# Designing a nanobody against a Halobacillus HPr domain-containing protein

This site poses a mixed chemical problem. Acidic side chains lie near a hydrophobic patch and an exposed strand, so a binder has to accommodate charge, shape and backbone hydrogen bonding together. The target is an HPr domain-containing protein from Halobacillus, possibly just one domain of it.

Target: MEVTRMEELSSYQLHLHQPLQTNQVMKLYKLVSKSNQNVYVHQNHLIADSGHLPKLMSFFLLMDINEPLVMIIDGEEVEQTFQEIESSWKDNIAEANCRRRYTDSIINSNSSIFV

Starting nanobody: QVQLVESGGGPVEAGGSLRLSCAASGRTFDVYIYAWFRQAPGKEREFLSVLRLRSGSTSIADSVKGRFTMSRDPAKITVYLQMNGLKPEDTAVYYCAAKRFVPDEPDGGVLLKYDWGQGTQVTVSS

In silico complex, binder last:
């Protein structure tokens, strides 16, 4: 039996009770840089591509710790990637939930979607 | 916004080939994917192919797999659709599209939103 590779786009909501350290942000950057995944972080008007280090560092410097953080992950094995990030940030995360999950057929459609 | 201009369409004999080009300008650094669609008269717009910019991976619709190939030139912010073995049923207006993440300020969410080109006509004669 051959397992078919499936790409998806999922978003997760995180509440942090304390700011991330630089090495935790660097781990996210390195994880994304070694993968074919896209990982974006978003809060209010801020959005950053986790593969773009200056933007990523600026995002975590400017974010409001009292507001939820949204993480958007696109690619293969999205849940596994989120679990690695969650583990790396375990001491900083107060709460984490999956928000939305979309398959390639929806992402590739001609429709706009909320994430 | 991303502005998209398609070119390379026109009449072609069945069995022939065309390469469509899509030149992108504007806020191209935020683009998540580029895609090609087509719309034949009286039919709904049909997905053909997508290219994910970060990974470089492509997906091709089953209806055109083996005949159509998508690629890009990142130096010129241009994507291509190579169409081989053209058939009369490929006659359509072909659209380039760009999808990007847009913060949705009133609701505080994120929208994954397409910008569309004007299209280029492909007409395949028998």
């Amino acid at each position: 039996m051959e397992v078919t590779r499936m790409e998806e786009l999922s978003s997760y909501q995180l509440h942090l009770h304390q700011p991330l350290q630089t090495n935790q942000v660097m781990k996210l950057y390195k994880l994304v840089s070694k993968s074919n995944q896209n990982v974006y972080v978003h809060q209010n008007h801020l959005i950053a591509d986790s593969g773009h280090l200056p933007k990523l560092m600026s995002f975590f410097l400017l974010m409001d710790i009292n507001e939820p953080l949204v993480m958007i992950i696109d690619g293969e094995e999205v849940e596994q990637t989120f679990q690695e990030i969650e583990s790396s940030w375990k001491d900083n995360i107060a709460e984490a939930n999956c928000r939305r999950r979309y398959t390639d057929s929806i992402i590739n459609s001609n429709s706009s979607i909320f994430v | 916004q991303v502005q998209l201009v398609e070119s390379g369409g026109g009449p072609v004999e069945a069995g022939g080939s065309l390469r469509l080009s899509c030149a992108a300008s504007g806020r191209t650094f935020d683009v998540y994917i580029y895609a090609w669609f087509r719309q034949a008269p009286g039919k709904e717009r049909e997905f053909l192919s997508v290219l994910r910019l970060r990974s470089g991976s492509t997906s091709i619709a089953d209806s055109v797999k083996g005949r159509f190939t998508m690629s890009r030139d990142p130096a010129k912010i241009t994507v291509y659709l190579q169409m081989n073995g053209l058939k009369p049923e490929d006659t359509a207006v072909y659209y380039c599209a760009a999808k990007r993440f847009v913060p949705d300020e009133p609701d505080g969410g994120v929208l994954l939103k397409y910008d569309w080109g004007q299209g280029t006509q492909v007409t395949v004669s028998s």

All structures and outcomes here are computed, and no experiment supports them. Numbering is sequential along each chain, not by an antibody scheme. Every mutation is in the nanobody, and each round is compared with the working design, the best so far.

## The CDR3 and CDR2 loops

Round 1. What do Asp104Gly/Gly109Arg do in CDR3?

Prediction: The pair is neutral, leaving the working design unchanged. Gly104 gives up aspartate's contact with target Phe114 while Arg109 picks it up, possibly an even trade.

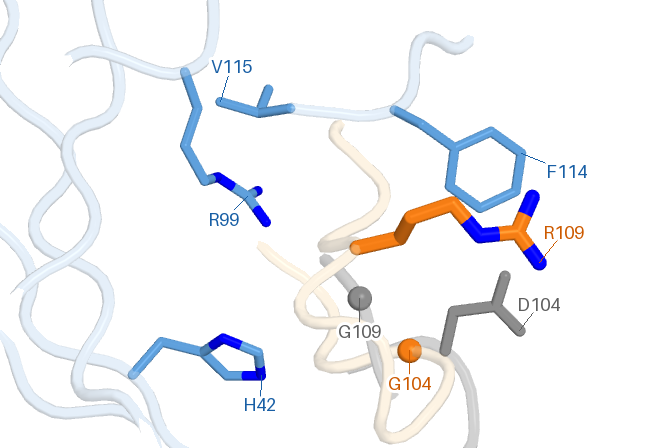
Asp104Gly/Gly109Arg near target His42 and Phe114, with old side chains gray, new ones orange and target residues blue. Throughout, dashed lines are the polar contacts of just the one model drawn; the text follows the consensus of the predictions, so the two can differ.

Round 2. How does Arg52Tyr/Arg54Phe/Ser57Arg/Leu111Pro fare?

Prediction: Binding is far weaker in the model, which cannot place this variant reliably, so it is dropped. Tyrosine cannot reproduce Arg52's salt bridges to target Glu7, Asp74 and Asp104. Phenylalanine cannot replace Arg54's hydrogen bond to the target backbone, and proline may distort CDR3. Any of these could contribute.

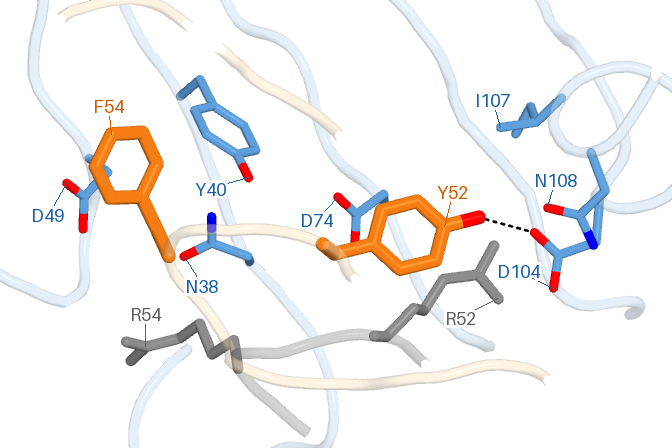
Arg52Tyr/Arg54Phe near target Asn38, Asp74 and Asp104.

## Along the target's C-terminal strand

Round 3. What follows from Val110Ala/Leu112Ile in CDR3?

Prediction: This is a better predicted binder and becomes the working design. Ala110 sheds valine's packing against target His42, Ile47 and Ile72, while Ile112 reaches target Leu9 and Val115. Both keep their backbone hydrogen bonds to the target strand. The pose shifts, perhaps because a smaller residue lets the loop settle.

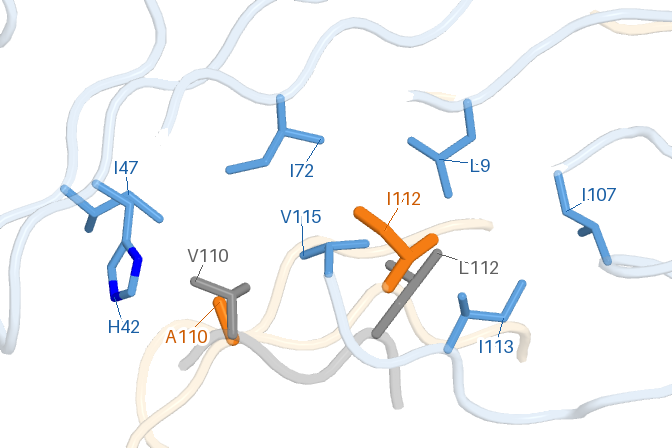
Val110Ala/Leu112Ile among target Leu9, His42, Ile113 and Val115.

Round 4. How does the interface respond to Pro103Ala/Tyr114Ile?

Prediction: The mutations are predicted to be beneficial and are kept. Ala103 adds target His45 to its contact with Ile47. As the pose moves, Ile114 rests against target Asn110 and Ser111, and its backbone bond switches from Ser111 to Ser112. Either a freer loop or a more compact side chain could be responsible.

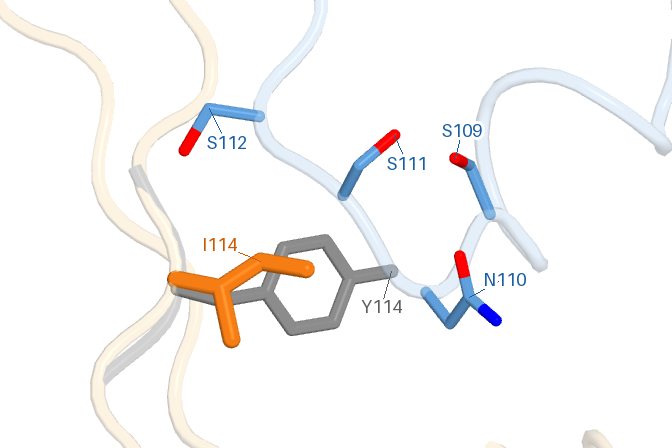
Tyr114Ile beside target Asn110, Ser111 and Ser112, with the old binder overlaid on the new pose.

Round 5. What about Tyr32Ala/Val102Thr/Glu105Asn/Gly109Gln?

Prediction: Modelled binding is about the same, so the working design stays. In CDR1, Ala32 loses tyrosine's packing and its hydrogen bond to target Asp74. New contacts may compensate in the shifted pose: Asn105 makes a backbone hydrogen bond with target His45, and Gln109 meets target Phe114. Thr102, like valine, only grazes the target.

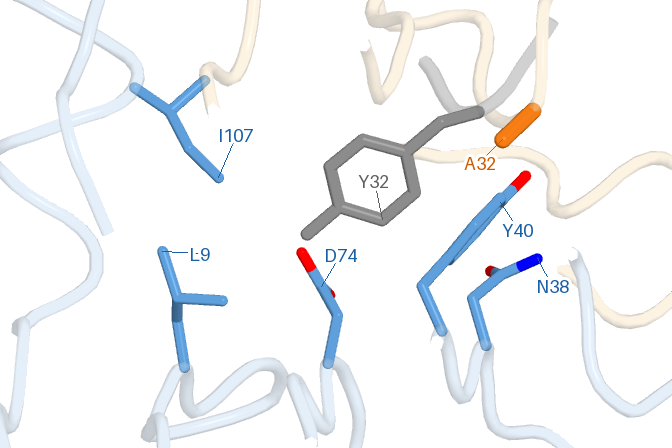
Tyr32Ala near target Asn38, Tyr40 and Asp74.

## The acidic patch and hydrophobic face

Round 6. Where does Arg52Glu/Arg54Gln/Val102Ile/Ile112Thr lead?

Prediction: The variant is much less likely to bind, by the model, and is discarded with no dependable pose. Glu52 would bring negative charge to target Glu7 and Asp74, where arginine forms salt bridges. Repulsion is plausible, but Gln54 may also forfeit backbone contacts, and Thr112 offers less hydrophobic surface.

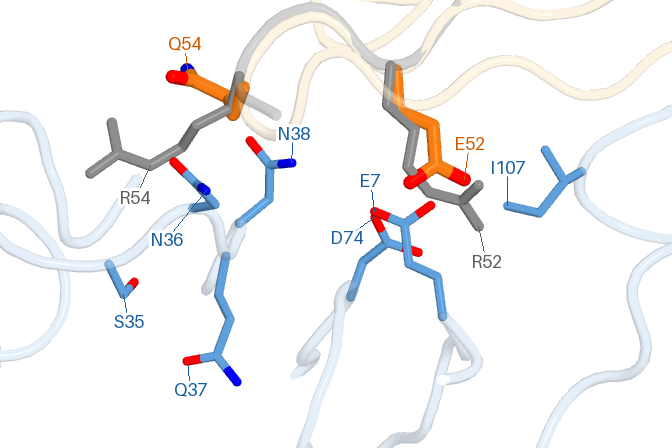
Arg52Glu/Arg54Gln overlaid on the earlier pose, near target Glu7, Asn36 and Asp74.

Round 7. What is the effect of Ser55Thr/Ser57Val/Lys99Arg/Phe101Ile?

Prediction: Predicted binding is stronger, and all four carry forward. Arg99 exchanges lysine's bonds to the target backbone for a salt bridge with target Asp74. Ile101 keeps target Tyr40 and Ile72, trading Val115 for Ile47. In CDR2, the serines' bonds to target Glu7 give way to packing on Asn36, to which Thr55 also hydrogen-bonds. Charge pairing may help, but the pose shifts and no mutation is isolated.

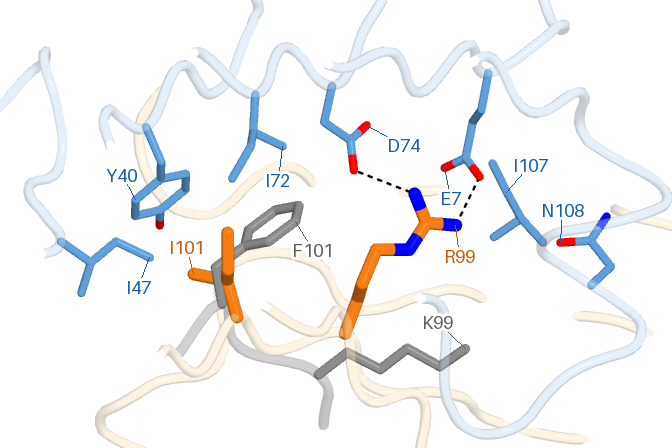
Lys99Arg/Phe101Ile with target Tyr40, Ile47, Ile72 and Asp74.

Round 8. What do Glu105His/Leu111Phe change?

Prediction: The pair is predicted to be neutral and is not adopted. Neither glutamate nor histidine at 105 holds a lasting contact. Phe111 adds target Ile113 to leucine's contact with Phe114, so extra surface here seems to bring little.

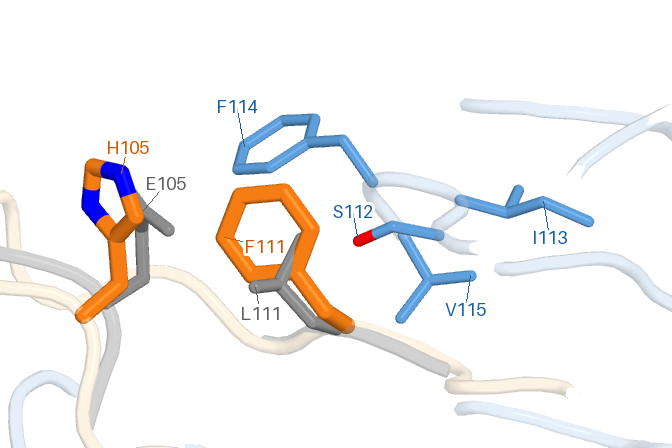
Glu105His/Leu111Phe near target Ile113 and Phe114.

Round 9. How does Ile101Tyr/Gly109Ala compare?

Prediction: It is a poorer predicted binder and is set aside. Tyr101 touches the same target Tyr40, Ile47 and Ile72 as isoleucine, and Ala109 gains target Phe114, but nanobody Ile112 loses target Val115. The larger ring may crowd the patch, though the contacts do not settle this.

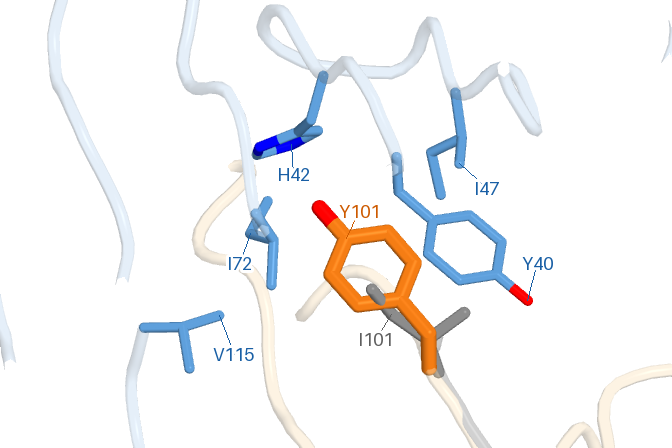
Ile101Tyr against target Tyr40, Ile47 and Ile72.

## The target strand and the flanking loops

Round 10. What comes of Glu105Leu/Ile112Leu?

Prediction: The variant is more likely to bind, by the model, and becomes the working design. Leu105 packs against target Phe114, where glutamate had no stable partner. Leu112 keeps target Leu9 and exchanges Val115 for Ile107 and Ile113. Both changes plausibly improve hydrophobic fit.

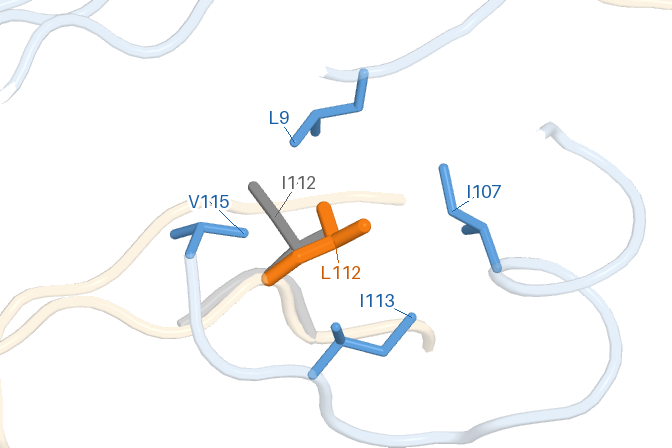
Ile112Leu among target Leu9, Ile107, Ile113 and Val115.

Round 11. What happens with Ala110Leu/Leu112Ile?

Prediction: The pair is deleterious in the model and is rejected. Leu110 adds target Ile47, Ile72 and Val115, yet nanobody Ile101 loses Ile72, suggesting competition for space. Ile112 gives up packing on target Ile107 and Ile113, and nanobody Arg99 loses a salt bridge to target Asp104.

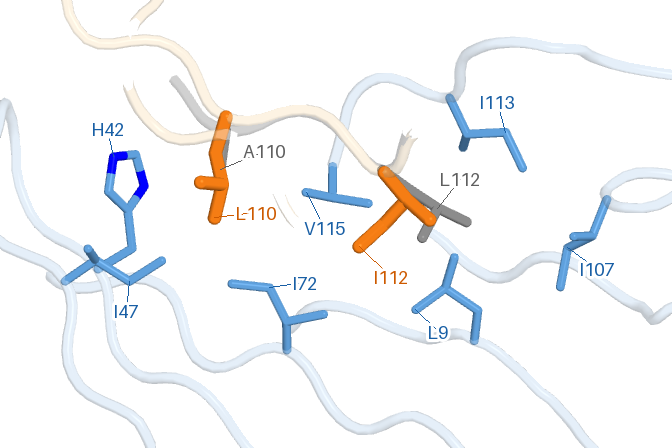
Ala110Leu/Leu112Ile near target Leu9, Ile47, Ile72 and Val115.

Round 12. How do the aromatics of Arg54Tyr/Leu105Trp behave?

Prediction: Modelled binding is weaker, so neither is kept. Arg54 hydrogen-bonds to the backbone of target Val32, Ser35 and Gln37, whereas Tyr54 lies against Asp49, Gly51 and His52 instead. Nanobody Arg52 also loses its bridge to target Asp74. Trp105 leaves target Phe114 and only brushes Asn44. Both sites probably contribute.

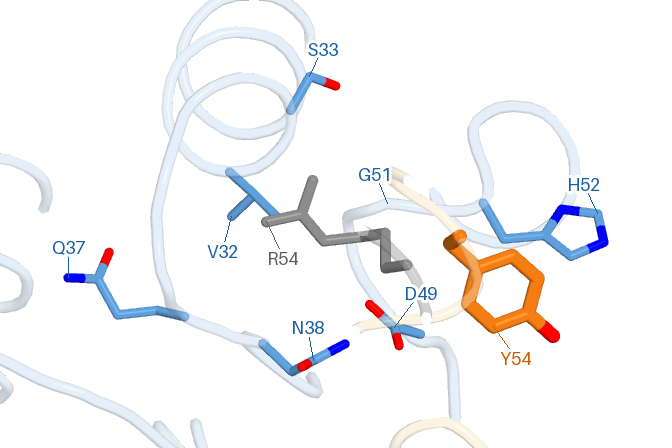
Arg54Tyr near target Val32, Gln37, Asp49 and His52.

Round 13. What results from Ile101Val/Ile114Pro?

Prediction: Predicted binding is far weaker, and the working design stands. The shorter Val101 no longer reaches target Ile72. Pro114 loses packing on target Ile107 and Ile113 along with the backbone bond to Ser111. Proline has no amide hydrogen to donate, which likely disrupts strand pairing.

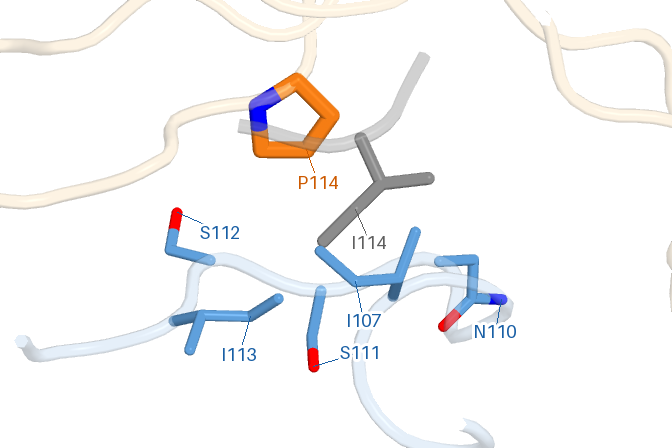
Ile114Pro beside target Ile107, Ser111 and Ile113.

Round 14. What if Leu105Glu/Ala110Val restores two starting residues?

Prediction: This much poorer predicted binder is dropped. Glu105 abandons target Phe114. Val110 gains target Ile72 and Val115, but nanobody Ala103 loses target Ile47. Together with rounds 3 and 11, this suggests that 110 suits a small residue, although it never changes alone.

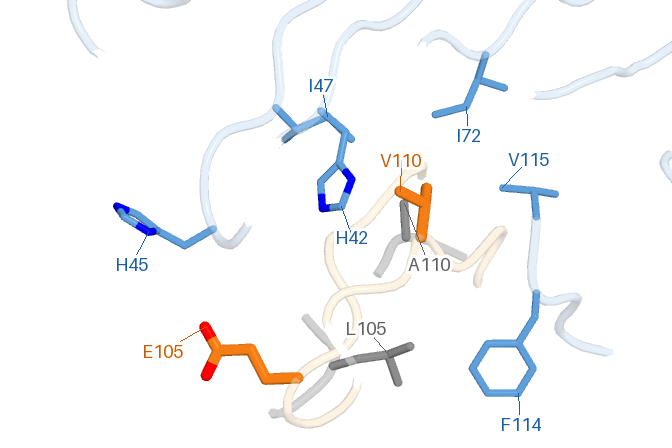
Leu105Glu/Ala110Val near target His42, Ile72, Phe114 and Val115.

Round 15. How does the strand take Leu112Trp/Ile114Phe?

Prediction: The pair is strongly deleterious in the model and is not retained. Trp112 keeps leucine's contacts and adds a hydrogen bond to target Asp74. Phe114 keeps its backbone bond but loses isoleucine's packing on target Ile107, Ser111 and Ile113. Both CDR2 arginines lose contacts too, hinting that the added bulk disturbs the wider fit.

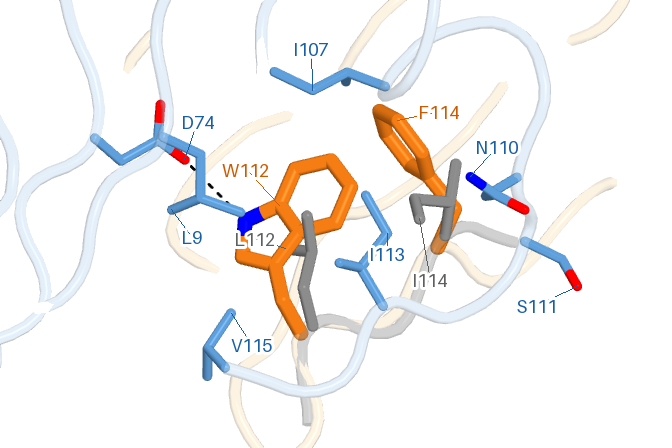
Leu112Trp/Ile114Phe near target Leu9, Asp74, Ile107 and Ile113.

## What this target wants

The best design comes from round 10. It is a far better predicted binder than the start, with a confidently modelled interface, and carries Ser55Thr/Ser57Val/Lys99Arg/Phe101Ile/Pro103Ala/Glu105Leu/Val110Ala/Tyr114Ile.

Final nanobody: QVQLVESGGGPVEAGGSLRLSCAASGRTFDVYIYAWFRQAPGKEREFLSVLRLRTGVTSIADSVKGRFTMSRDPAKITVYLQMNGLKPEDTAVYYCAARRIVADLPDGGALLKIDWGQGTQVTVSS

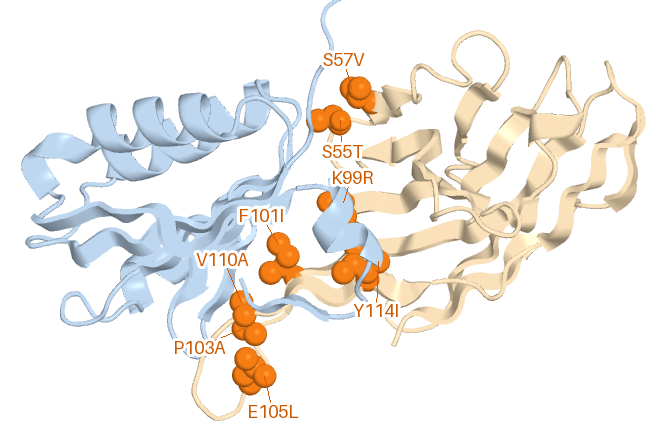
The final complex, with the target pale blue, the binder pale orange and side chains that differ from the start as orange spheres.

Because mutations come in groups, preferences at single positions are inferences. The predictions favor arginines at nanobody positions 52 and 99, facing target Glu7, Asp74 and Asp104, and at 54, bonding to the backbone around target Ser35. Thr55 and Val57 sit beside them on target Asn36.

In CDR3, they favor backbone pairing from nanobody positions 110, 112 and 114 to target Val115, Ile113 and Ser111, with alanine at 110, leucine at 112 and isoleucine at 114. Nanobody Ile101 covers target Tyr40, Ile47 and Ile72, Ala103 adjoins Ile47, and Leu105 meets target Phe114.

The predictions argue against replacing the CDR2 arginines, putting proline in the paired strand, enlarging position 110, or exchanging the fitted aliphatic residues at 101, 105, 112 and 114 for aromatics.